# Reading a Helical Surface: An Antibody Fv on a Rid Family Hydrolase

The target is a Rid family hydrolase from Pseudomonadota, and the sequence shown may be one domain of it. Rid proteins are best known for clearing reactive enamine and imine intermediates. The binder is an antibody Fv, with a heavy chain (HC) and a light chain (LC).

Target sequence: MESDDISLQTECVLNKIKGILESSGYAIDDVIQSRLYLTEIEEWQQVARIHGHYFRDSRPAFTLLHVLPFPEKKMKVAIDIVAKKRQVAINE

Starting design: VH: EVHLVESGGGLVQPGRSLRLSCAASGFTFSRYTMHWVRQAPGKGLEWVSDILAVSNNAGYADSVKGRFTVSRDNAKNSLYLQMNSLRGEDTAIYYCAKESYGNPKKLEVYLDVWGQGTTVTVSS VL: DIQMTQSPILLSASVGDRVTITCRASQSISNYVNWYQQRTNGSPRLLIYAASKLQSGVPSRFSGSGSGTDFTLTINSLQPDDEADYYCQQYGLFSYMTFGAGTRLEIK

The two are predicted to dock like this:
Amino acid sequence: MESDDISLQTECVLNKIKGILESSGYAIDDVIQSRLYLTEIEEWQQVARIHGHYFRDSRPAFTLLHVLPFPEKKMKVAIDIVAKKRQVAINE
Amino acid sequence: EVHLVESGGGLVQPGRSLRLSCAASGFTFSRYTMHWVRQAPGKGLEWVSDILAVSNNAGYADSVKGRFTVSRDNAKNSLYLQMNSLRGEDTAIYYCAKESYGNPKKLEVYLDVWGQGTTVTVSS
Amino acid sequence: DIQMTQSPILLSASVGDRVTITCRASQSISNYVNWYQQRTNGSPRLLIYAASKLQSGVPSRFSGSGSGTDFTLTINSLQPDDEADYYCQQYGLFSYMTFGAGTRLEIK
């Protein structure tokens, strides 16, 4: 997170999340919930636009929250997700 | 002056591949989402693909998903479209276009600069 | 995906006329509509964004209106070089961009 640009920060955060999902055997389409935490609420649409590029097909439950500043001074956005795999096969 | 110049079009047989390029100048290419839009002869505009500025996250129309791959090289100010398993319905003029924004406090997204297009003809 | 139904498909009018082209979205899309002009053998050119905002360098005789599902492009006092195809285009947070099928405007 080395840029002051909230759009670039959002791309970086989501790219990291995508990498973590893939290394764990998940895909973006498995995400069922996404929460965005913004220090600058006025910039929400820029963040949501980038977020939407990743989630066009899965369309998770989407929550956007205005938060107090993070310990990292230049950080403007944080994102967490919940992903769920489809249940496998005949028996539980 | 902002310019986009497409190249790489031509005549190809069905099932073959072709790679389109788009050279950008006059703006900071690495800051903008880029798009491919095509137009079949005598038909309207059809959105094909986009790619984000730095993460390279990409989207595709259903008609090309799995066959086309968009990419970019920010060091070369270039956008690419790799087209595999070409079909007759892919015959079109292919435009690259630059995404731009209005009021940052609103969702105002549009394609403000377009290239001249490059023609792809898929025929036996 | 959101479908944009554009009408009329073909419009014929005279210099000086006022014409209206309409687009209907398959679901409510707020004001997330842009309008483009494409002259014969030319590339698309942005005219109107966010339903009603005029792009820099576009003559003020072009205007847009609408919200929700119904959108219009109006050209006041047609000029000869307004002969072109016109396209509406939607966008959104999660939607892929889609274009209307186009309206061919012919000047008599």

Numbering runs sequentially along each chain. The site is mostly helical: one stretch offers L8, E11, N15 and K18, another runs from W44 to D57, and E2, D5, E42, E43, R59 and F62 lie around them. It mixes acidic residues, arginines and a few greasy patches. In the starting model, HC CDR2 covers E11 and H53, HC CDR3 reaches Q45 and R49, and LC CDR3 sits over A48, R56 and R59.

All structures and outcomes here are computed by a structure prediction model that judges the interface; no experiment has confirmed any of them.

## The tip of HC CDR3

HC P104 sits lightly near target E42 and Q46, while HC L107 packs against R49 and its backbone hydrogen-bonds to Q45. What do the swaps P104K and L107G do together?

Predicted affinity increases, and the double mutant becomes the running best. K104 now forms a salt bridge with D5 and packs against Q46, whereas G107 has only light contact with Q45, Q46 and R49. A positive side chain near an acidic residue probably helps, though the pair doesn't separate the two effects.

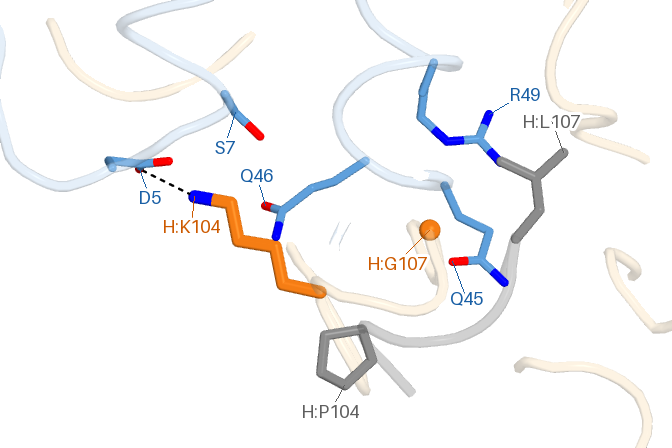
HC P104K and L107G, with old side chains gray, new ones orange, and target residues including D5, Q45, Q46 and R49 blue. Dashes in these pictures mark polar contacts in a single prediction; the text counts only contacts that most of the models share.

## Three loops together

HC N57 hydrogen-bonds to target K18 and H53 and packs on H53 and Y54. HC Y101 has no steady contact, and LC F94 packs on A48 and F62. How does a mutant with N57H, Y101V and F94Y compare?

It is favored by the calculation and replaces the running best. H57 keeps H53 and Y54 but loses K18, and V101 only grazes Q46. Y94 hydrogen-bonds to H51, packs on G52, F55, R59 and F62, and makes a backbone hydrogen bond to R59. Tyrosine's added polar group may suit this mixed patch, but three swaps share the result.

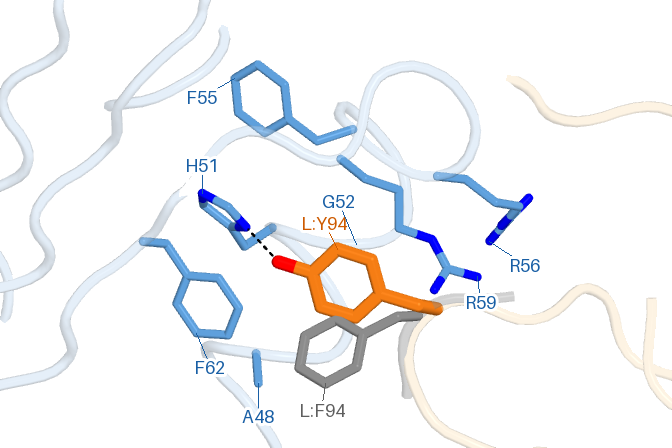
LC F94Y beside target A48, H51, G52, F55, R56, R59 and F62.

Next come two HC CDR2 positions and one in CDR3. L52 packs on E11, I50, H53 and Y54; H57 bonds to H53 and packs on H53 and Y54; G107 lies close to Q45 and Q46. Can L52Q, H57Q and G107T be accepted as a set?

The calculation strongly disfavors this mutant, so the running best stays. The model can't place the three new side chains with confidence, so there are no contacts to interpret. Putting a polar amide where leucine packed is one possible cause, but the set can't assign blame.

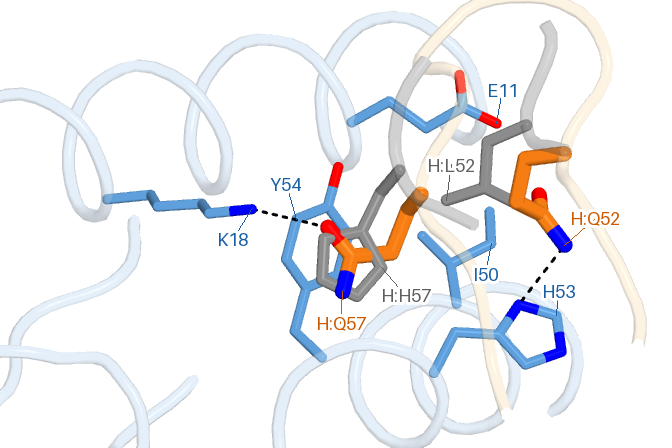
HC L52Q and H57Q, drawn with target E11, K18, I50, H53 and Y54.

## LC CDR3 and its neighbor in CDR1

LC G92 has no steady contact with the target. Does giving it a charged side chain, G92E, matter?

Predicted affinity increases, and this single swap is carried forward as the running best. E92 itself only comes near R49. Elsewhere, HC D50 regains a salt bridge with R56, HC H57 packs on K18, and LC Y94 packs on R56. Negative charge near an arginine is a plausible benefit, but so light a contact doesn't fully explain the gain.

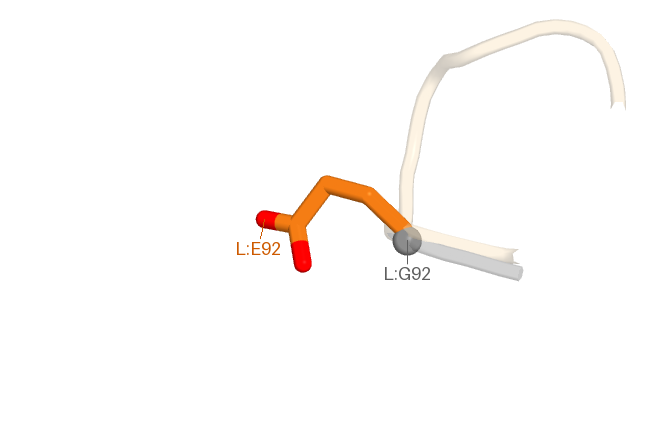
LC G92E, with no target residue close enough to be drawn.

LC Y94 now packs on A48, H51, G52, R56 and F62, hydrogen-bonds to H51, and uses its backbone to bond to R59. What is left if Y94S trims it?

Predicted affinity decreases, and the running best is kept. S94 retains the backbone bond to R59, but the side chain's packing and its bond to H51 are gone. Because this swap stands alone, the drop points to the tyrosine side chain, probably through its aromatic bulk.

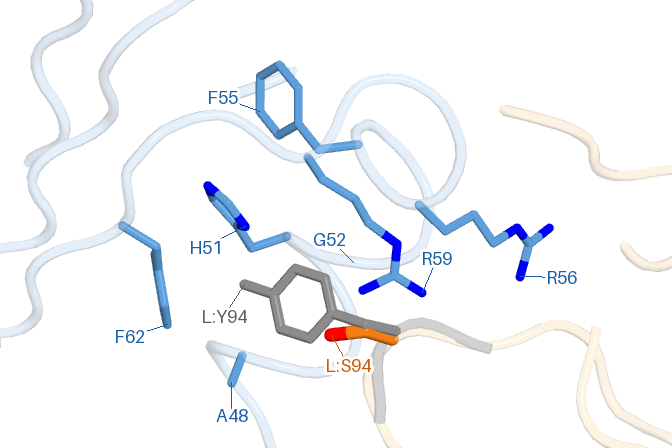
LC Y94S, shown with target A48, H51, G52, F55, R56, R59 and F62.

LC Y32, in CDR1, hydrogen-bonds to target Q45. E92 lies near R49, and L93 packs on W44, A48 and R49. How does the surface respond to Y32F, E92K and L93K?

Predicted affinity decreases greatly, and the mutant is set aside. F32 loses the hydrogen bond and only skims Q45, K92 has no steady contact, and K93 keeps A48 alone. Two added positive charges close to R49 are likely unwelcome, though the swaps were not tested separately.

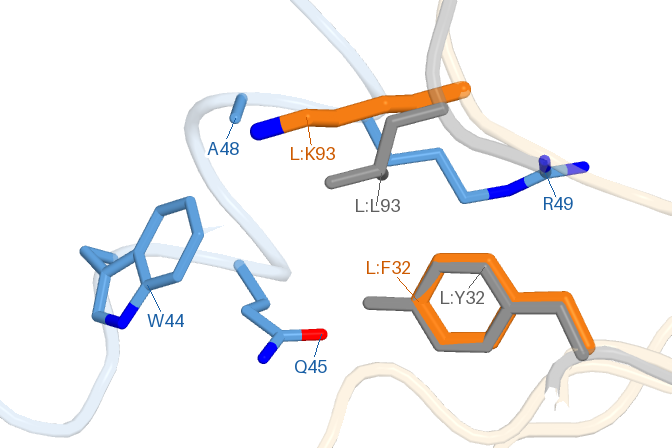
LC Y32F and L93K near target W44, Q45, A48 and R49.

## HC CDR2 facing E11 and H53

HC L52 still packs on target E11, I50, H53 and Y54, while the backbone of HC G107 hydrogen-bonds to Q45 and R49. What if L52D and G107I are made together?

This mutant is heavily disfavored by the calculation, and the running best holds. D52 gains a hydrogen bond to H53 but sits close to E11, which carries the same charge, and it no longer touches I50 or Y54. I107 packs on Q45 without either backbone bond. Repulsion from E11 is a likely contributor, not a proven sole cause.

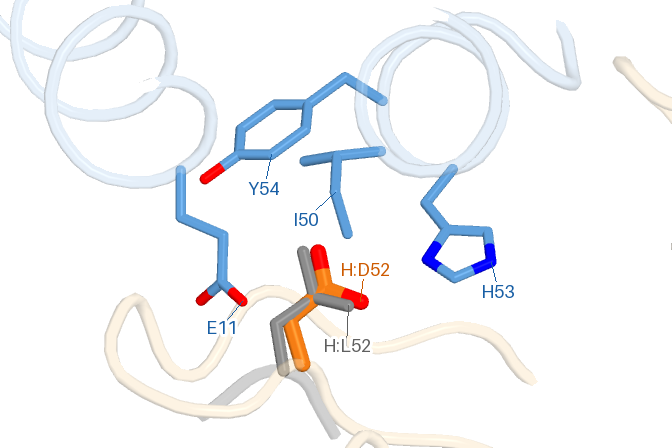
HC L52D with target E11, I50, H53 and Y54.

HC D50 hydrogen-bonds to and packs on H53, and forms a salt bridge with R56. LC Y91 packs on R49 and makes a backbone hydrogen bond to it. Would D50R and Y91E preserve these links?

Predicted affinity drops by a large margin; the pair is not kept. R50 still packs on H53 but loses its hydrogen bond and the R56 salt bridge. E91 keeps the backbone bond and even gains a salt bridge with R49, which evidently doesn't rescue the pair. Placing arginine near R56 swaps attraction for probable repulsion.

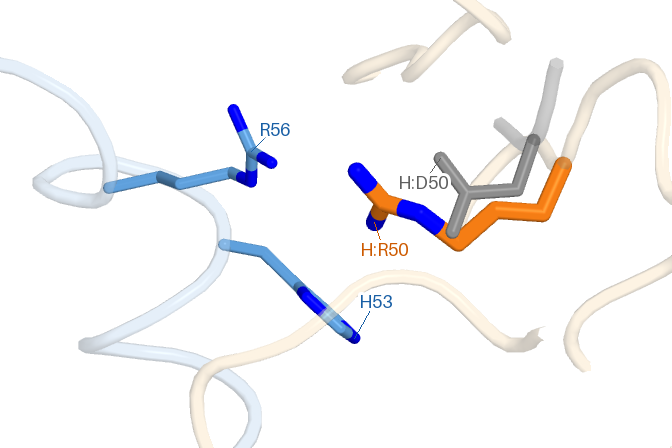
HC D50R, drawn with target H53 and R56.

## Where the two CDR3 loops meet the helix

HC G107 offers backbone hydrogen bonds to target Q45 and R49, and LC S95 offers one to R56. Can G107S and S95D improve on them?

Again the calculation comes down hard against the mutant, leaving the running best in place. S107 keeps the bond to Q45 and packs there but loses the one to R49. D95 only approaches R56 and R59, without the former backbone bond, and LC L93 loses W44 and A48. Opposite charge alone seems not to offset these losses.

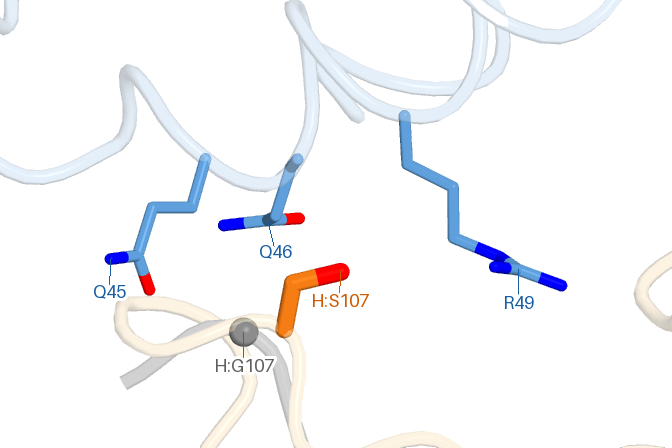
HC G107S near target Q45, Q46 and R49.

HC V109 packs on target R49. Does it matter if V109Q makes that side chain polar?

Predicted affinity is essentially unchanged, and the running best is retained. Q109 also packs on R49, so the contact survives the change. Both side chains are of moderate size and uncharged, which may be enough here.

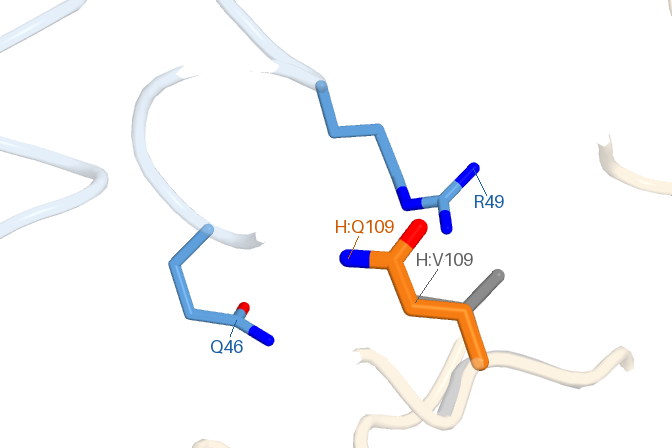
HC V109Q with target Q46 and R49.

## From HC CDR2 across to LC CDR3

HC V54 packs on target L8 and E11, with a backbone hydrogen bond to E11. HC V101 lightly meets Q46, and LC S95 has its backbone bond to R56. Where do V54I, V101S and S95R lead?

The trio is disfavored by the calculation and goes no further. I54 keeps both its E11 contacts but no longer packs on L8, while S101 touches Q46 as lightly as before. R95 loses the bond to R56 and sits close to R59, so like charges may hurt, although the individual effects remain mixed.

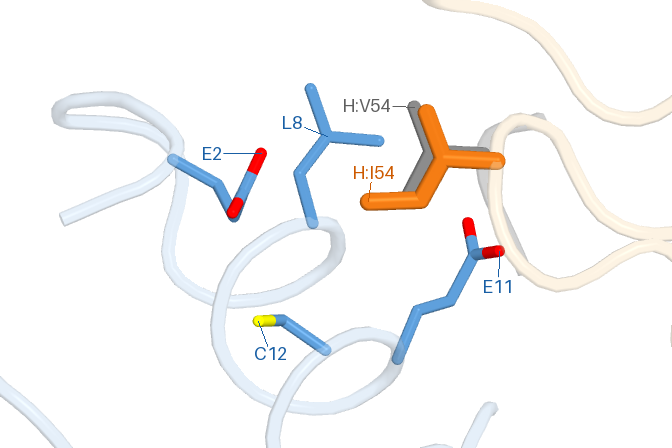
HC V54I beside target E2, L8, E11 and C12.

HC L52 has the same four packing partners, E11, I50, H53 and Y54. LC Y91 holds R49 by packing and a backbone bond, and LC Y96 packs on R56 and D57 and hydrogen-bonds to D57. Can L52I, Y91I and Y96E stand in for them?

Predicted affinity falls sharply, and the running best is unchanged. I52 loses only I50, I91 has no steady contact, and E96 merely nears R56. Losing two aromatic side chains probably costs packing, but the result can't be pinned on any one swap.

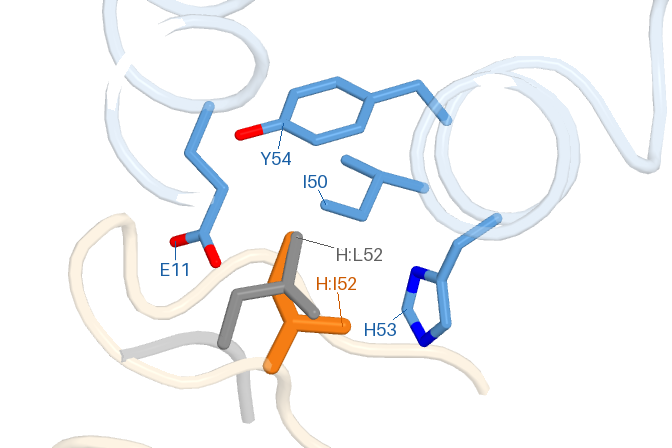
HC L52I and target E11, I50, H53 and Y54.

HC H57 packs on K18, H53 and Y54 and hydrogen-bonds to H53. Is histidine needed, or will H57N serve?

The two come out about level, so the running best stays as it is. N57 hydrogen-bonds to K18, H53 and the backbone of H53, and packs on H53 and Y54. Either polar side chain can apparently satisfy this spot.

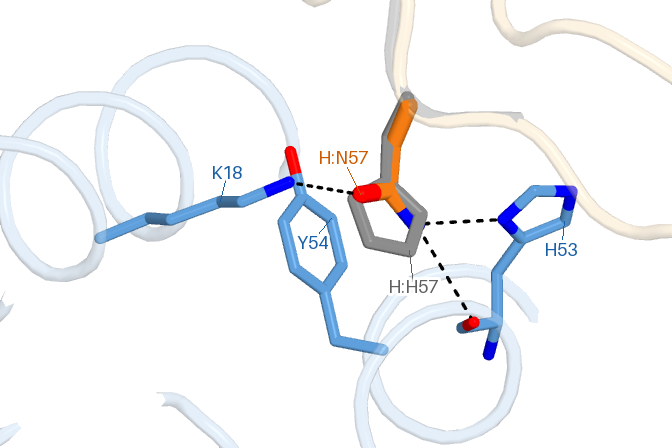
HC H57N, with target K18, H53 and Y54.

## The charged edge and the tight turn of CDR2

HC K104 forms a salt bridge with target D5, packs on E43 and Q46, and makes a backbone hydrogen bond to Q46. What does K104G reveal about that side chain?

Predicted affinity decreases, and the lysine remains. G104 only brushes Q46, and HC K65 also loses its salt bridge with D57. This lone swap suggests that positive charge is useful beside D5 and E43.

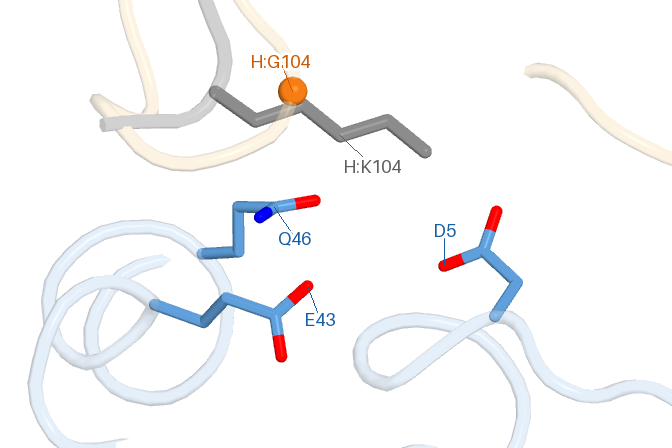
HC K104G near target D5, E43 and Q46.

HC A58 sits lightly against target H53. Is there room for the larger A58L?

The calculation strongly disfavors the swap, and the running best stands. L58 makes no steady contact, and neighboring H57 loses its packing on K18 and its bond to H53. Extra bulk probably disturbs the loop, though the contacts explain so large a drop only in part.

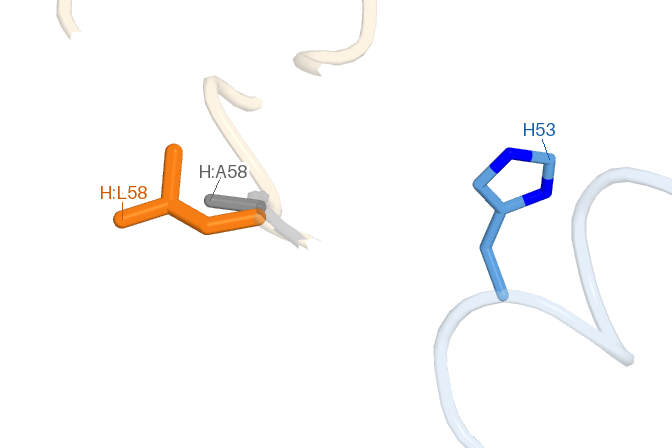
HC A58L, drawn with target H53.

## The whole interface

The overall best is the mutant that added LC G92E. Relative to the start it carries HC N57H, Y101V, P104K and L107G, and LC G92E and F94Y, and its predicted affinity is far higher.

Final design: VH: EVHLVESGGGLVQPGRSLRLSCAASGFTFSRYTMHWVRQAPGKGLEWVSDILAVSNHAGYADSVKGRFTVSRDNAKNSLYLQMNSLRGEDTAIYYCAKESVGNKKKGEVYLDVWGQGTTVTVSS VL: DIQMTQSPILLSASVGDRVTITCRASQSISNYVNWYQQRTNGSPRLLIYAASKLQSGVPSRFSGSGSGTDFTLTINSLQPDDEADYYCQQYELYSYMTFGAGTRLEIK

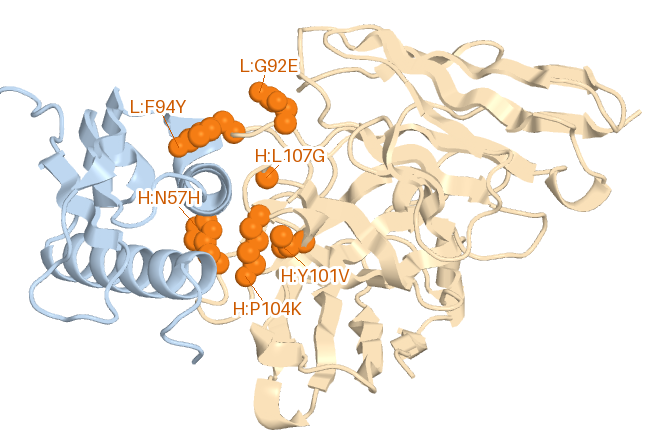
The whole final complex, target pale blue and binder pale orange, with side chains that differ from the start as orange spheres.

## What this target wants from a binder

The predictions favor a greasy leucine at HC 52, against E11, I50, H53 and Y54. Glutamine, aspartate and isoleucine all came with large drops, but always alongside other swaps. Nearby, HC 57 accepts histidine or asparagine equally, and HC 58 is best kept small.

Charge should match the surface. Lysine at HC 104 suits the acidic edge around D5 and E43, and removing it alone costs predicted affinity. Aspartate at HC 50 fits R56, and glutamate at LC 92 is favored near R49. Positive side chains at HC 50, LC 92, LC 93 and LC 95 appear only in mutants that lose ground, so adding them near the target's arginines looks unwise.

On the light chain, tyrosine at 94 is the clearest anchor, since trimming it alone is harmful. Tyrosines at 32, 91 and 96 and leucine at 93 also make contacts worth keeping, though their separate value is untested. Glycine at HC 107 allows backbone bonds to Q45 and R49; threonine, isoleucine and serine there all accompany large losses, again in combination. HC 109 is more forgiving, taking valine or glutamine alike.